Binding the greasy, strand-rich face of a cyanobacterial fibrillin

Fibrillin from Cyanophyceae offers a binder an awkward mixture. The site is mostly strand, lined with isoleucine, valine, leucine and phenylalanine, so burying greasy side chains is the obvious source of grip. Yet polar and charged groups sit among and around these residues, and a binder that covers them without answering them pays for it. The problem is to fill the greasy part snugly while giving the polar part suitable partners. Everything said here about structure and binding comes from computation; none of it has been measured.

Target, fibrillin (possibly one domain of it): MGQIYQCIRVDEAKLYNIAEIVGVPLLEGIVSIAAKFEATSDKRVQVQFERSIAGLQRVLGYQSPNKLIKDIETGKKFFPLDFNIKPREQPAWLEITYLDEDLRIGRGSEGNVFVLAKEKKS

Starting binder, a 90-residue minibinder: DPDFNLKSEEEKYLFVFKVRFLIKQGATEAAKDLLRDYAEKYVSEDKPFVVEFTMDGNTYSLYIYKENGEYYAIIRRENENGVEEYFYKV

In silico complex, binder last:
């Protein structure tokens, strides 16, 4: 398994989690999930999952998280591994349990824990 | 409705990773929907769907079967540290 990214588009209230699969020829590619989010308190965000895309590199042509997100936002279809997710009656949530300028730790509604380091852009 | 038909071993492995990723991201109901969509197309009481492979010291498996008119799935990873297993009616 390669890197896992969470990319947040604040203006659009969207987030994208992308996991890269590396180190196995012919299996290299990505799995991803896209969601909308809404802050419900200072520490809690509701998350509504919308779409999951998975694909092998040789079929998908994956270049980067930013390029993939741009393609999703412009309406590109990712046949055949493009899966729309049914809205949940009760959305998932993420509670931020630690935050500083370099690190965020969160706890999800299913008991999952997320530890994320901020990636420097420049 | 996905058109992914799982013809190759690589597509089957990717499917296992997709299911596991959805669960780990907290999208378990979406994972169940995906599993049921595939089960309805490919699984019968006489013909379960089975994927098993080893990668980097991890043995991954996905078993989807039909019993008494209902679909079930087992998603498993085993390594030197133990077993992680999810079992759902889908």
């Amino acid at each position: 398994m390669g890197q896992i990214y969470q990319c947040i588009r604040v203006d659009e209230a969207k987030l994208y989690n992308i996991a890269e699969i590396v180190g196995v020829p012919l299996l290299e590619g990505i799995v991803s999930i896209a969601a909308k989010f809404e802050a419900t308190s200072d520490k809690r965000v509701q998350v509504q999952f919308e779409r999951s895309i998975a694909g092998l590199q040789r079929v998908l042509g994956y270049q980067s998280p930013n390029k993939l997100i741009k393609d999703i936002e412009t309406g590109k279809k990712f046949f055949p591994l493009d899966f729309n997710i049914k809205p949940r009656e009760q959305p998932a949530w993420l509670e931020i349990t630690y935050l500083d300028e370099d690190l965020r730790i969160g706890r999800g509604s299913e008991g999952n824990v997320f530890v994320l380091a901020k990636e420097k852009k420049s | 409705d996905p058109d992914f038909n799982l013809k190759s071993e690589e597509e089957k492995y990717l499917f296992v990773f997709k299911v596991r990723f959805l669960i780990k991201q907290g999208a378990t109901e979406a994972a169940k929907d995906l599993l049921r969509d595939y089960a309805e197309k490919y699984v019968s009481e006489d013909k379960p769907f089975v994927v098993e492979f080893t990668m980097d010291g991890n043995t991954y498996s996905l078993y989807i079967y039909k019993e008494n008119g209902e679909y079930y799935a087992i998603i498993r990873r085993e390594n030197e540290n133990g077993v992680e297993e999810y079992f759902y009616k889908v």

The binder's first helix does most of the work in the starting model. Its F21 lies on the target's N17, A19, V31, S32 and I33, its L22 on I33, and its L14 on A54, G55, L56 and L81. Binder Q25 hydrogen-bonds to target N17. The second helix adds T28, bonded to E110, and A30 and L34, which rest on I85 and F83. This design is the first parent.

The first mutant carries F17→L, in helix 1, where the binder's F17 lies against target I21 and L27. The edit is predicted to be helpful, and L17 joins the parent. The new side chain keeps I21 but gives up L27, while binder D56, far along the chain, gains a hydrogen bond to the backbone of target M1. Perhaps the smaller leucine fits beside I21 with less crowding.

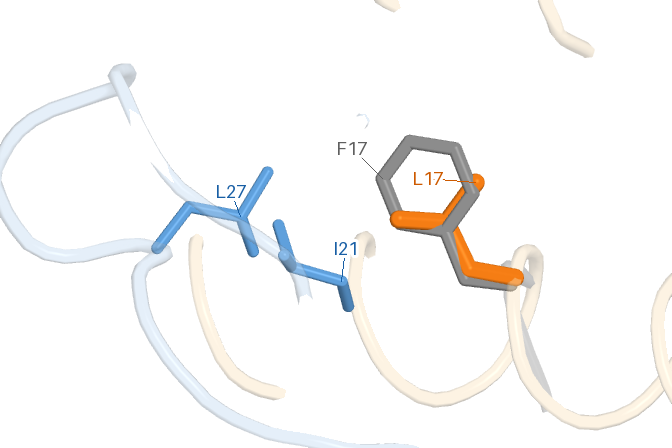
Close-up of F17→L, with the old side chain in gray, the new one in orange, and target residues I21 and L27 in blue. Here and below, any dashes link polar atoms that lie close in one sampled model; the text counts only contacts that most of the models share.

Next comes E10→K, one helix face earlier, where the parent's E10 touches target L26. Predicted affinity falls, and E10 stays. K10 still touches L26, and binder K18 even gains a hydrogen bond to the backbone of S52, so the contacts do not account for the loss. The reversal of charge is one possible cause.

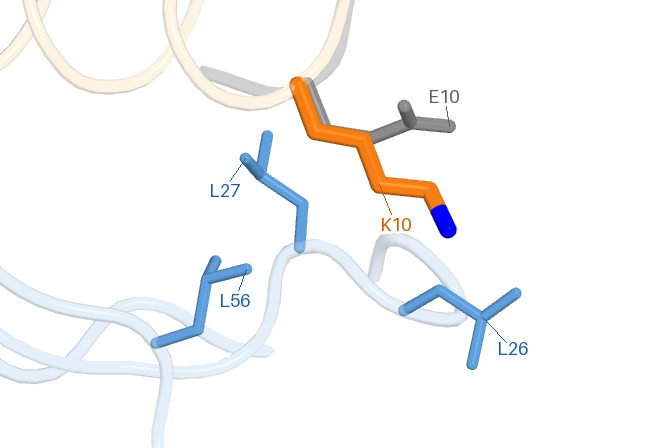
Close-up of E10→K, with target residues L26, L27 and L56.

The following mutant returns to the newly placed leucine with L17→Q. In the parent, L17 packs against target I21. This edit is predicted to be harmful and is dropped. Q17 still reaches I21, and binder E10 now forms a salt bridge with target R58, but D56 loses its bond to M1. A likely reason is that a polar side chain gains little from a greasy neighbor such as I21.

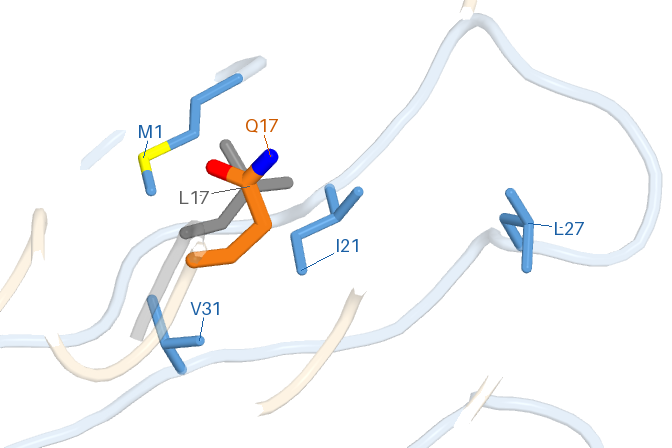
Close-up of L17→Q, with target residues M1, I21, L27 and V31.

L22→V trims a helix 1 side chain that rests on target I33. The model predicts a large drop in affinity, so L22 remains. No binding pose for this mutant can be trusted, which leaves no new contacts to read. The shorter valine may simply fill too little space beside I33.

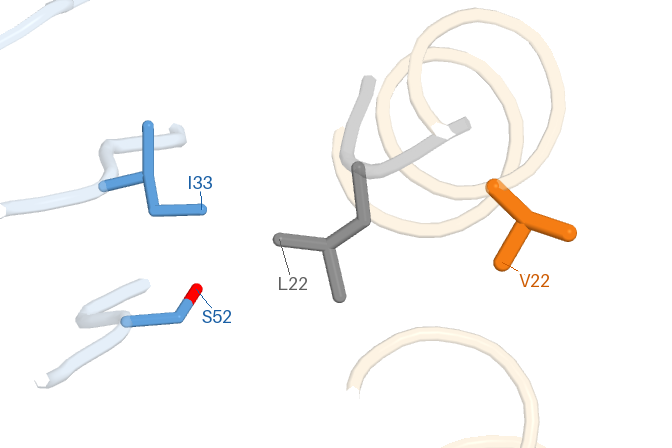
Close-up of L22→V, laid onto the parent's pose, with target residues I33 and S52.

At the start of helix 2, E29→R replaces a residue that lies against target R88 and also bonds to it through its own backbone. The swap is expected to weaken binding, and the parent is unchanged. R29 settles on nothing in the target, although binder L14 and F15 pick up contacts with P80 and L81. Like charges offer a plausible reason: arginine facing arginine should repel.

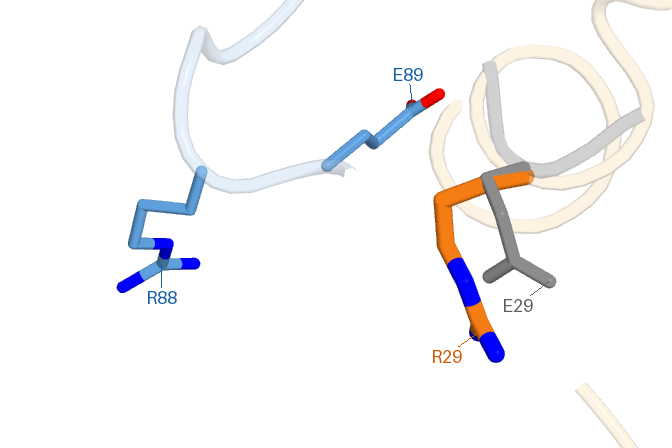
Close-up of E29→R, with target residues R88 and E89.

G26→R alters the loop between the two helices. Glycine there only grazes target F49, A92, E110 and N112. The edit is predicted to be very harmful and goes no further. R26 does lie against N112, but binder T28 loses its hydrogen bond to E110 and D56 loses the one to M1. A long, charged side chain in place of none at all probably disturbs this tight spot.

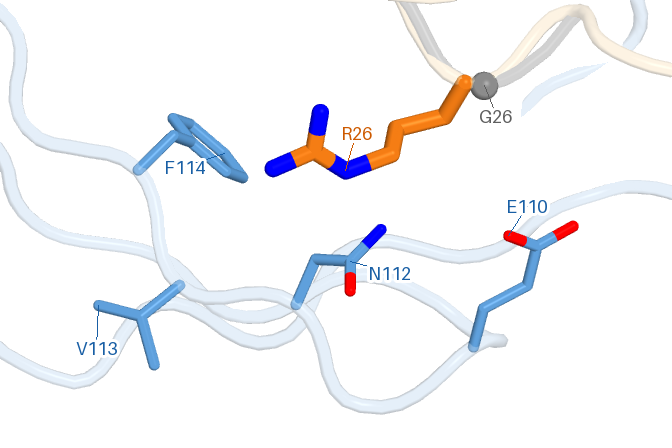
Close-up of G26→R, with target residues E110, N112, V113 and F114.

One mutant combines E10→W with L34→I. The parent's E10 touches target L26, and its L34, in helix 2, touches F83. Together the edits are predicted to be harmless, with affinity about level, and neither is kept. W10 spreads over L27, L56, F79 and P80, while I34 holds on to F83. Elsewhere, binder Y13 loses L27 and F21 loses I33, which may offset what the large aromatic ring gains.

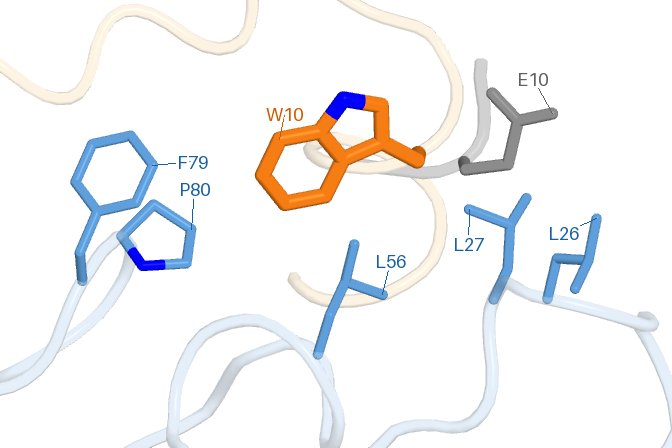
Close-up of E10→W, with target residues L26, L27, L56, F79 and P80.

A27→V adds a little bulk in the loop, where A27 sits against target F49. Predicted affinity falls, and the alanine stays. V27 touches the same F49, so the listed contacts leave the result unexplained; the added size may be more than the space allows.

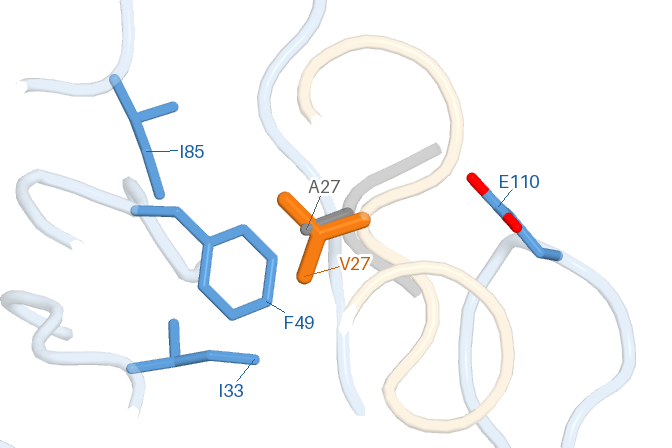
Close-up of A27→V, with target residues I33, F49, I85 and E110.

Two neighbors near the end of helix 1 change together in I23→K plus K24→M. I23 lies at the margin of target E110, and K24 bonds to N112 through its backbone. The pair is predicted to be helpful, and both edits enter the parent. K23 stays loosely near E110, while M24 gives up the bond and only skims N112 and F114. A lysine's positive charge near the negative E110 is a reasonable explanation, but nothing here separates the two edits.

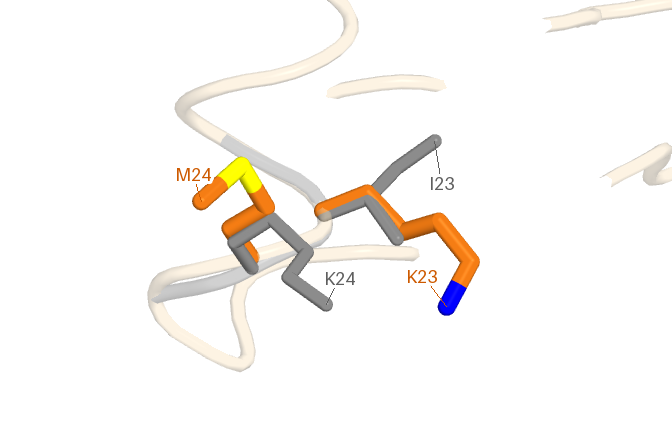
Close-up of I23→K and K24→M, with no target residue close enough to be drawn.

L22→F revisits the side chain on target I33, this time with something larger. Affinity is predicted to fall steeply, and L22 stays. As with valine, no reliable pose results. Since both a smaller and a larger side chain fare badly, size appears to be closely constrained here.

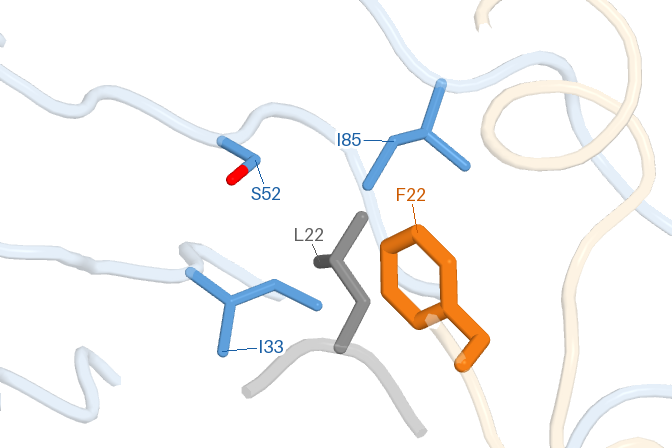
Close-up of L22→F, laid onto the parent's pose, with target residues I33, S52 and I85.

E11→L, in helix 1, replaces a residue at the fringe of target L56, P80 and L81. The mutant is predicted to be far weaker than the parent, which keeps E11. The pose is again too uncertain to interpret. With such greasy neighbors a leucine might look welcome, and the contacts do not say why it fails.

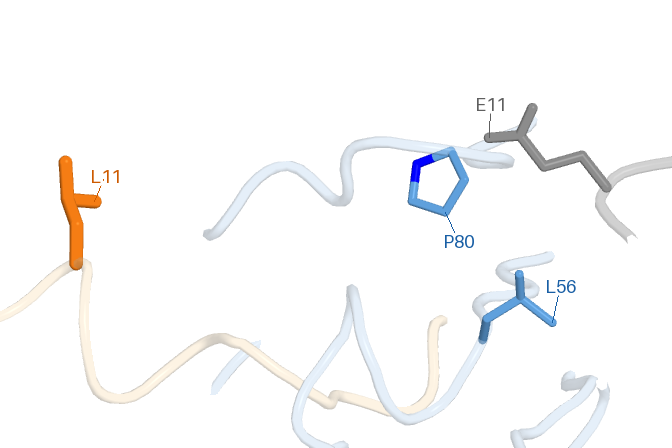
Close-up of E11→L, laid onto the parent's pose, with target residues L56 and P80.

K18→R exchanges one positive side chain for another. The parent's K18 hydrogen-bonds to the backbone of target S52 and lies along S52, A54 and L81. Predicted affinity rises, and R18 is carried forward. It bonds to the backbones of S52 and L81 and to S52 itself, and it also covers V31 and A54. Arginine can form more hydrogen bonds than lysine, which probably suits this polar patch.

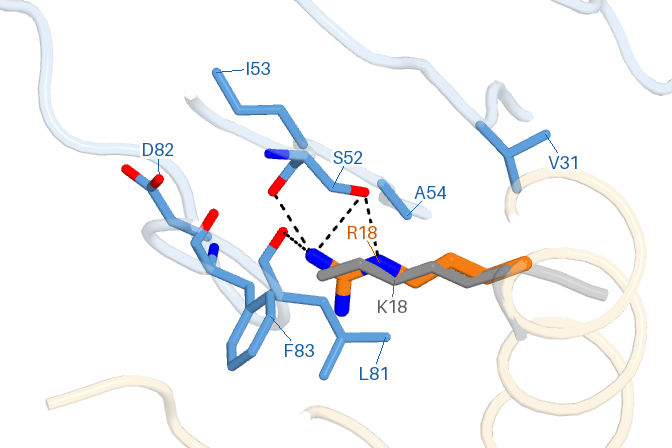
Close-up of K18→R, with target residues V31, S52, I53, A54, L81, D82 and F83.

The next mutant pairs D3→N with E29→Q. D3, near the chain's start, only brushes target P80, and E29 rests on R88. Predicted binding improves, and both edits join the parent. N3 now hydrogen-bonds to the backbone of D82 and packs against F83, whereas Q29 has no lasting contact. Removing a negative charge close to D82 could well help, though the pair was not split.

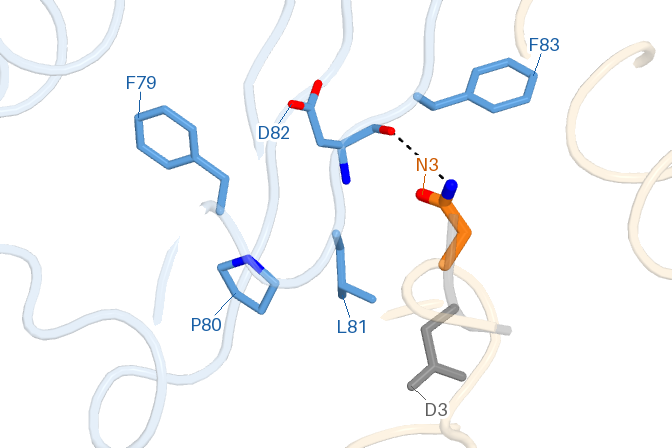
Close-up of D3→N, with target residues F79, P80, L81, D82 and F83.

F21→N and Q25→N come together. The parent's F21 covers target N17, I18, A19, V31, S32 and I33, while Q25 bonds to N17 and lies on I33. Their joint effect is predicted to be severely harmful, and the parent stands. No dependable pose emerges. Trading a large aromatic side chain for a small polar one probably costs much greasy contact, but the share owed to Q25→N is unknown.

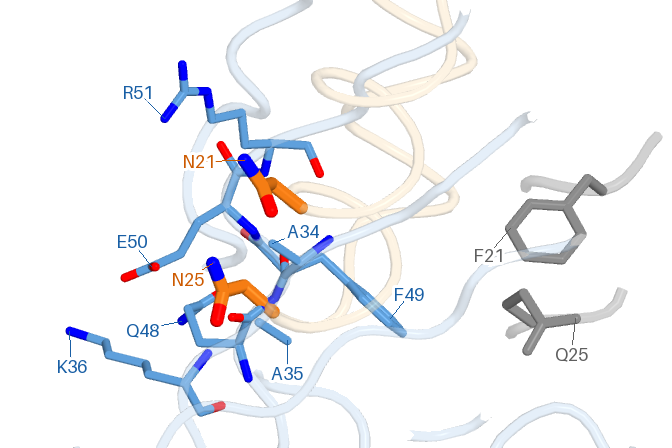
Close-up of F21→N and Q25→N, laid onto the parent's pose, with target residues A34, A35, K36, Q48, F49, E50 and R51.

F4→E and F21→Y form another pair. F4 sits loosely by target L81, and F21 is the broad contact just described. The model expects much weaker binding, so neither edit is kept. Y21 hydrogen-bonds to the backbones of N17 and I18 and still covers N17, A19, V31 and S32, but it leaves I33. E4 finds no steady partner, and N3 loses its bond to D82. Added polarity among greasy residues may be to blame, at either position or both.

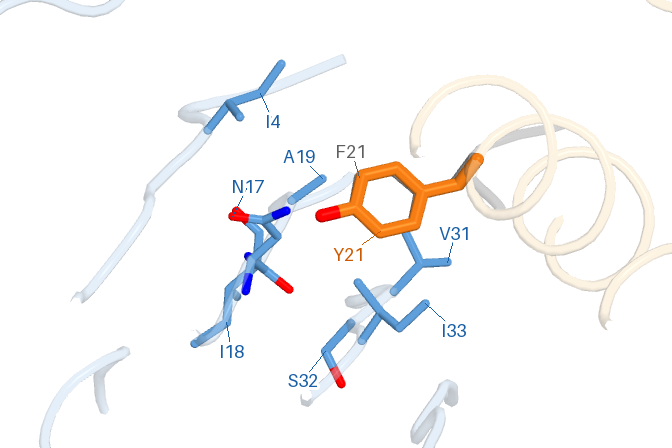
Close-up of F21→Y, with target residues I4, N17, I18, A19, V31, S32 and I33.

Another mutant joins N3→D to L22→M. N3 holds the backbone of target D82 and touches F83; L22 rests on I33. Predicted affinity drops sharply, and both original residues stay. The model offers no pose worth reading. Returning a negative charge beside D82 is a plausible handicap, but the methionine may matter as much or more.

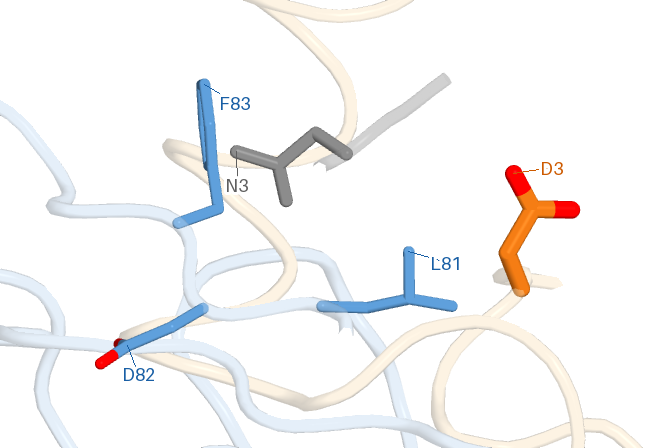
Close-up of N3→D, laid onto the parent's pose, with target residues L81, D82 and F83.

The best design overall is therefore the parent that carries F17→L, I23→K, K24→M, K18→R, D3→N and E29→Q. It is predicted to bind far better than the starting design.

Final binder: DPNFNLKSEEEKYLFVLRVRFLKMQGATQAAKDLLRDYAEKYVSEDKPFVVEFTMDGNTYSLYIYKENGEYYAIIRRENENGVEEYFYKV

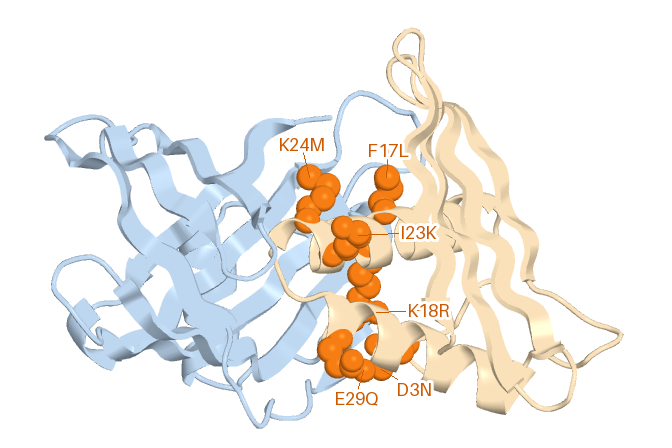
The whole final complex, with the target in pale blue, the binder in pale orange, and side chains that differ from the start as orange spheres.

What does this target want? The predictions favor a helix that presents well-fitted greasy side chains to the strands. Binder position 22, against target I33, wants leucine: valine and phenylalanine each fail alone, and methionine fails in company. Position 21 appears to want phenylalanine over the strands around V31, though both alternatives, asparagine and tyrosine, arrived with a second edit. Position 17, beside I21, prefers leucine to either phenylalanine or glutamine.

Around that core, charge and polarity need matching. Position 18 favors arginine, which answers S52 and the backbone of L81. Position 3 seems better as asparagine than aspartate near D82, and a lysine at 23 may suit E110, but these two rest on paired edits. Arginine is best avoided at 29, facing R88, and lysine at 10. Glutamate at 11 is worth keeping, even without a clear reason. In the loop, the predictions favor staying small: glycine at 26 and alanine at 27.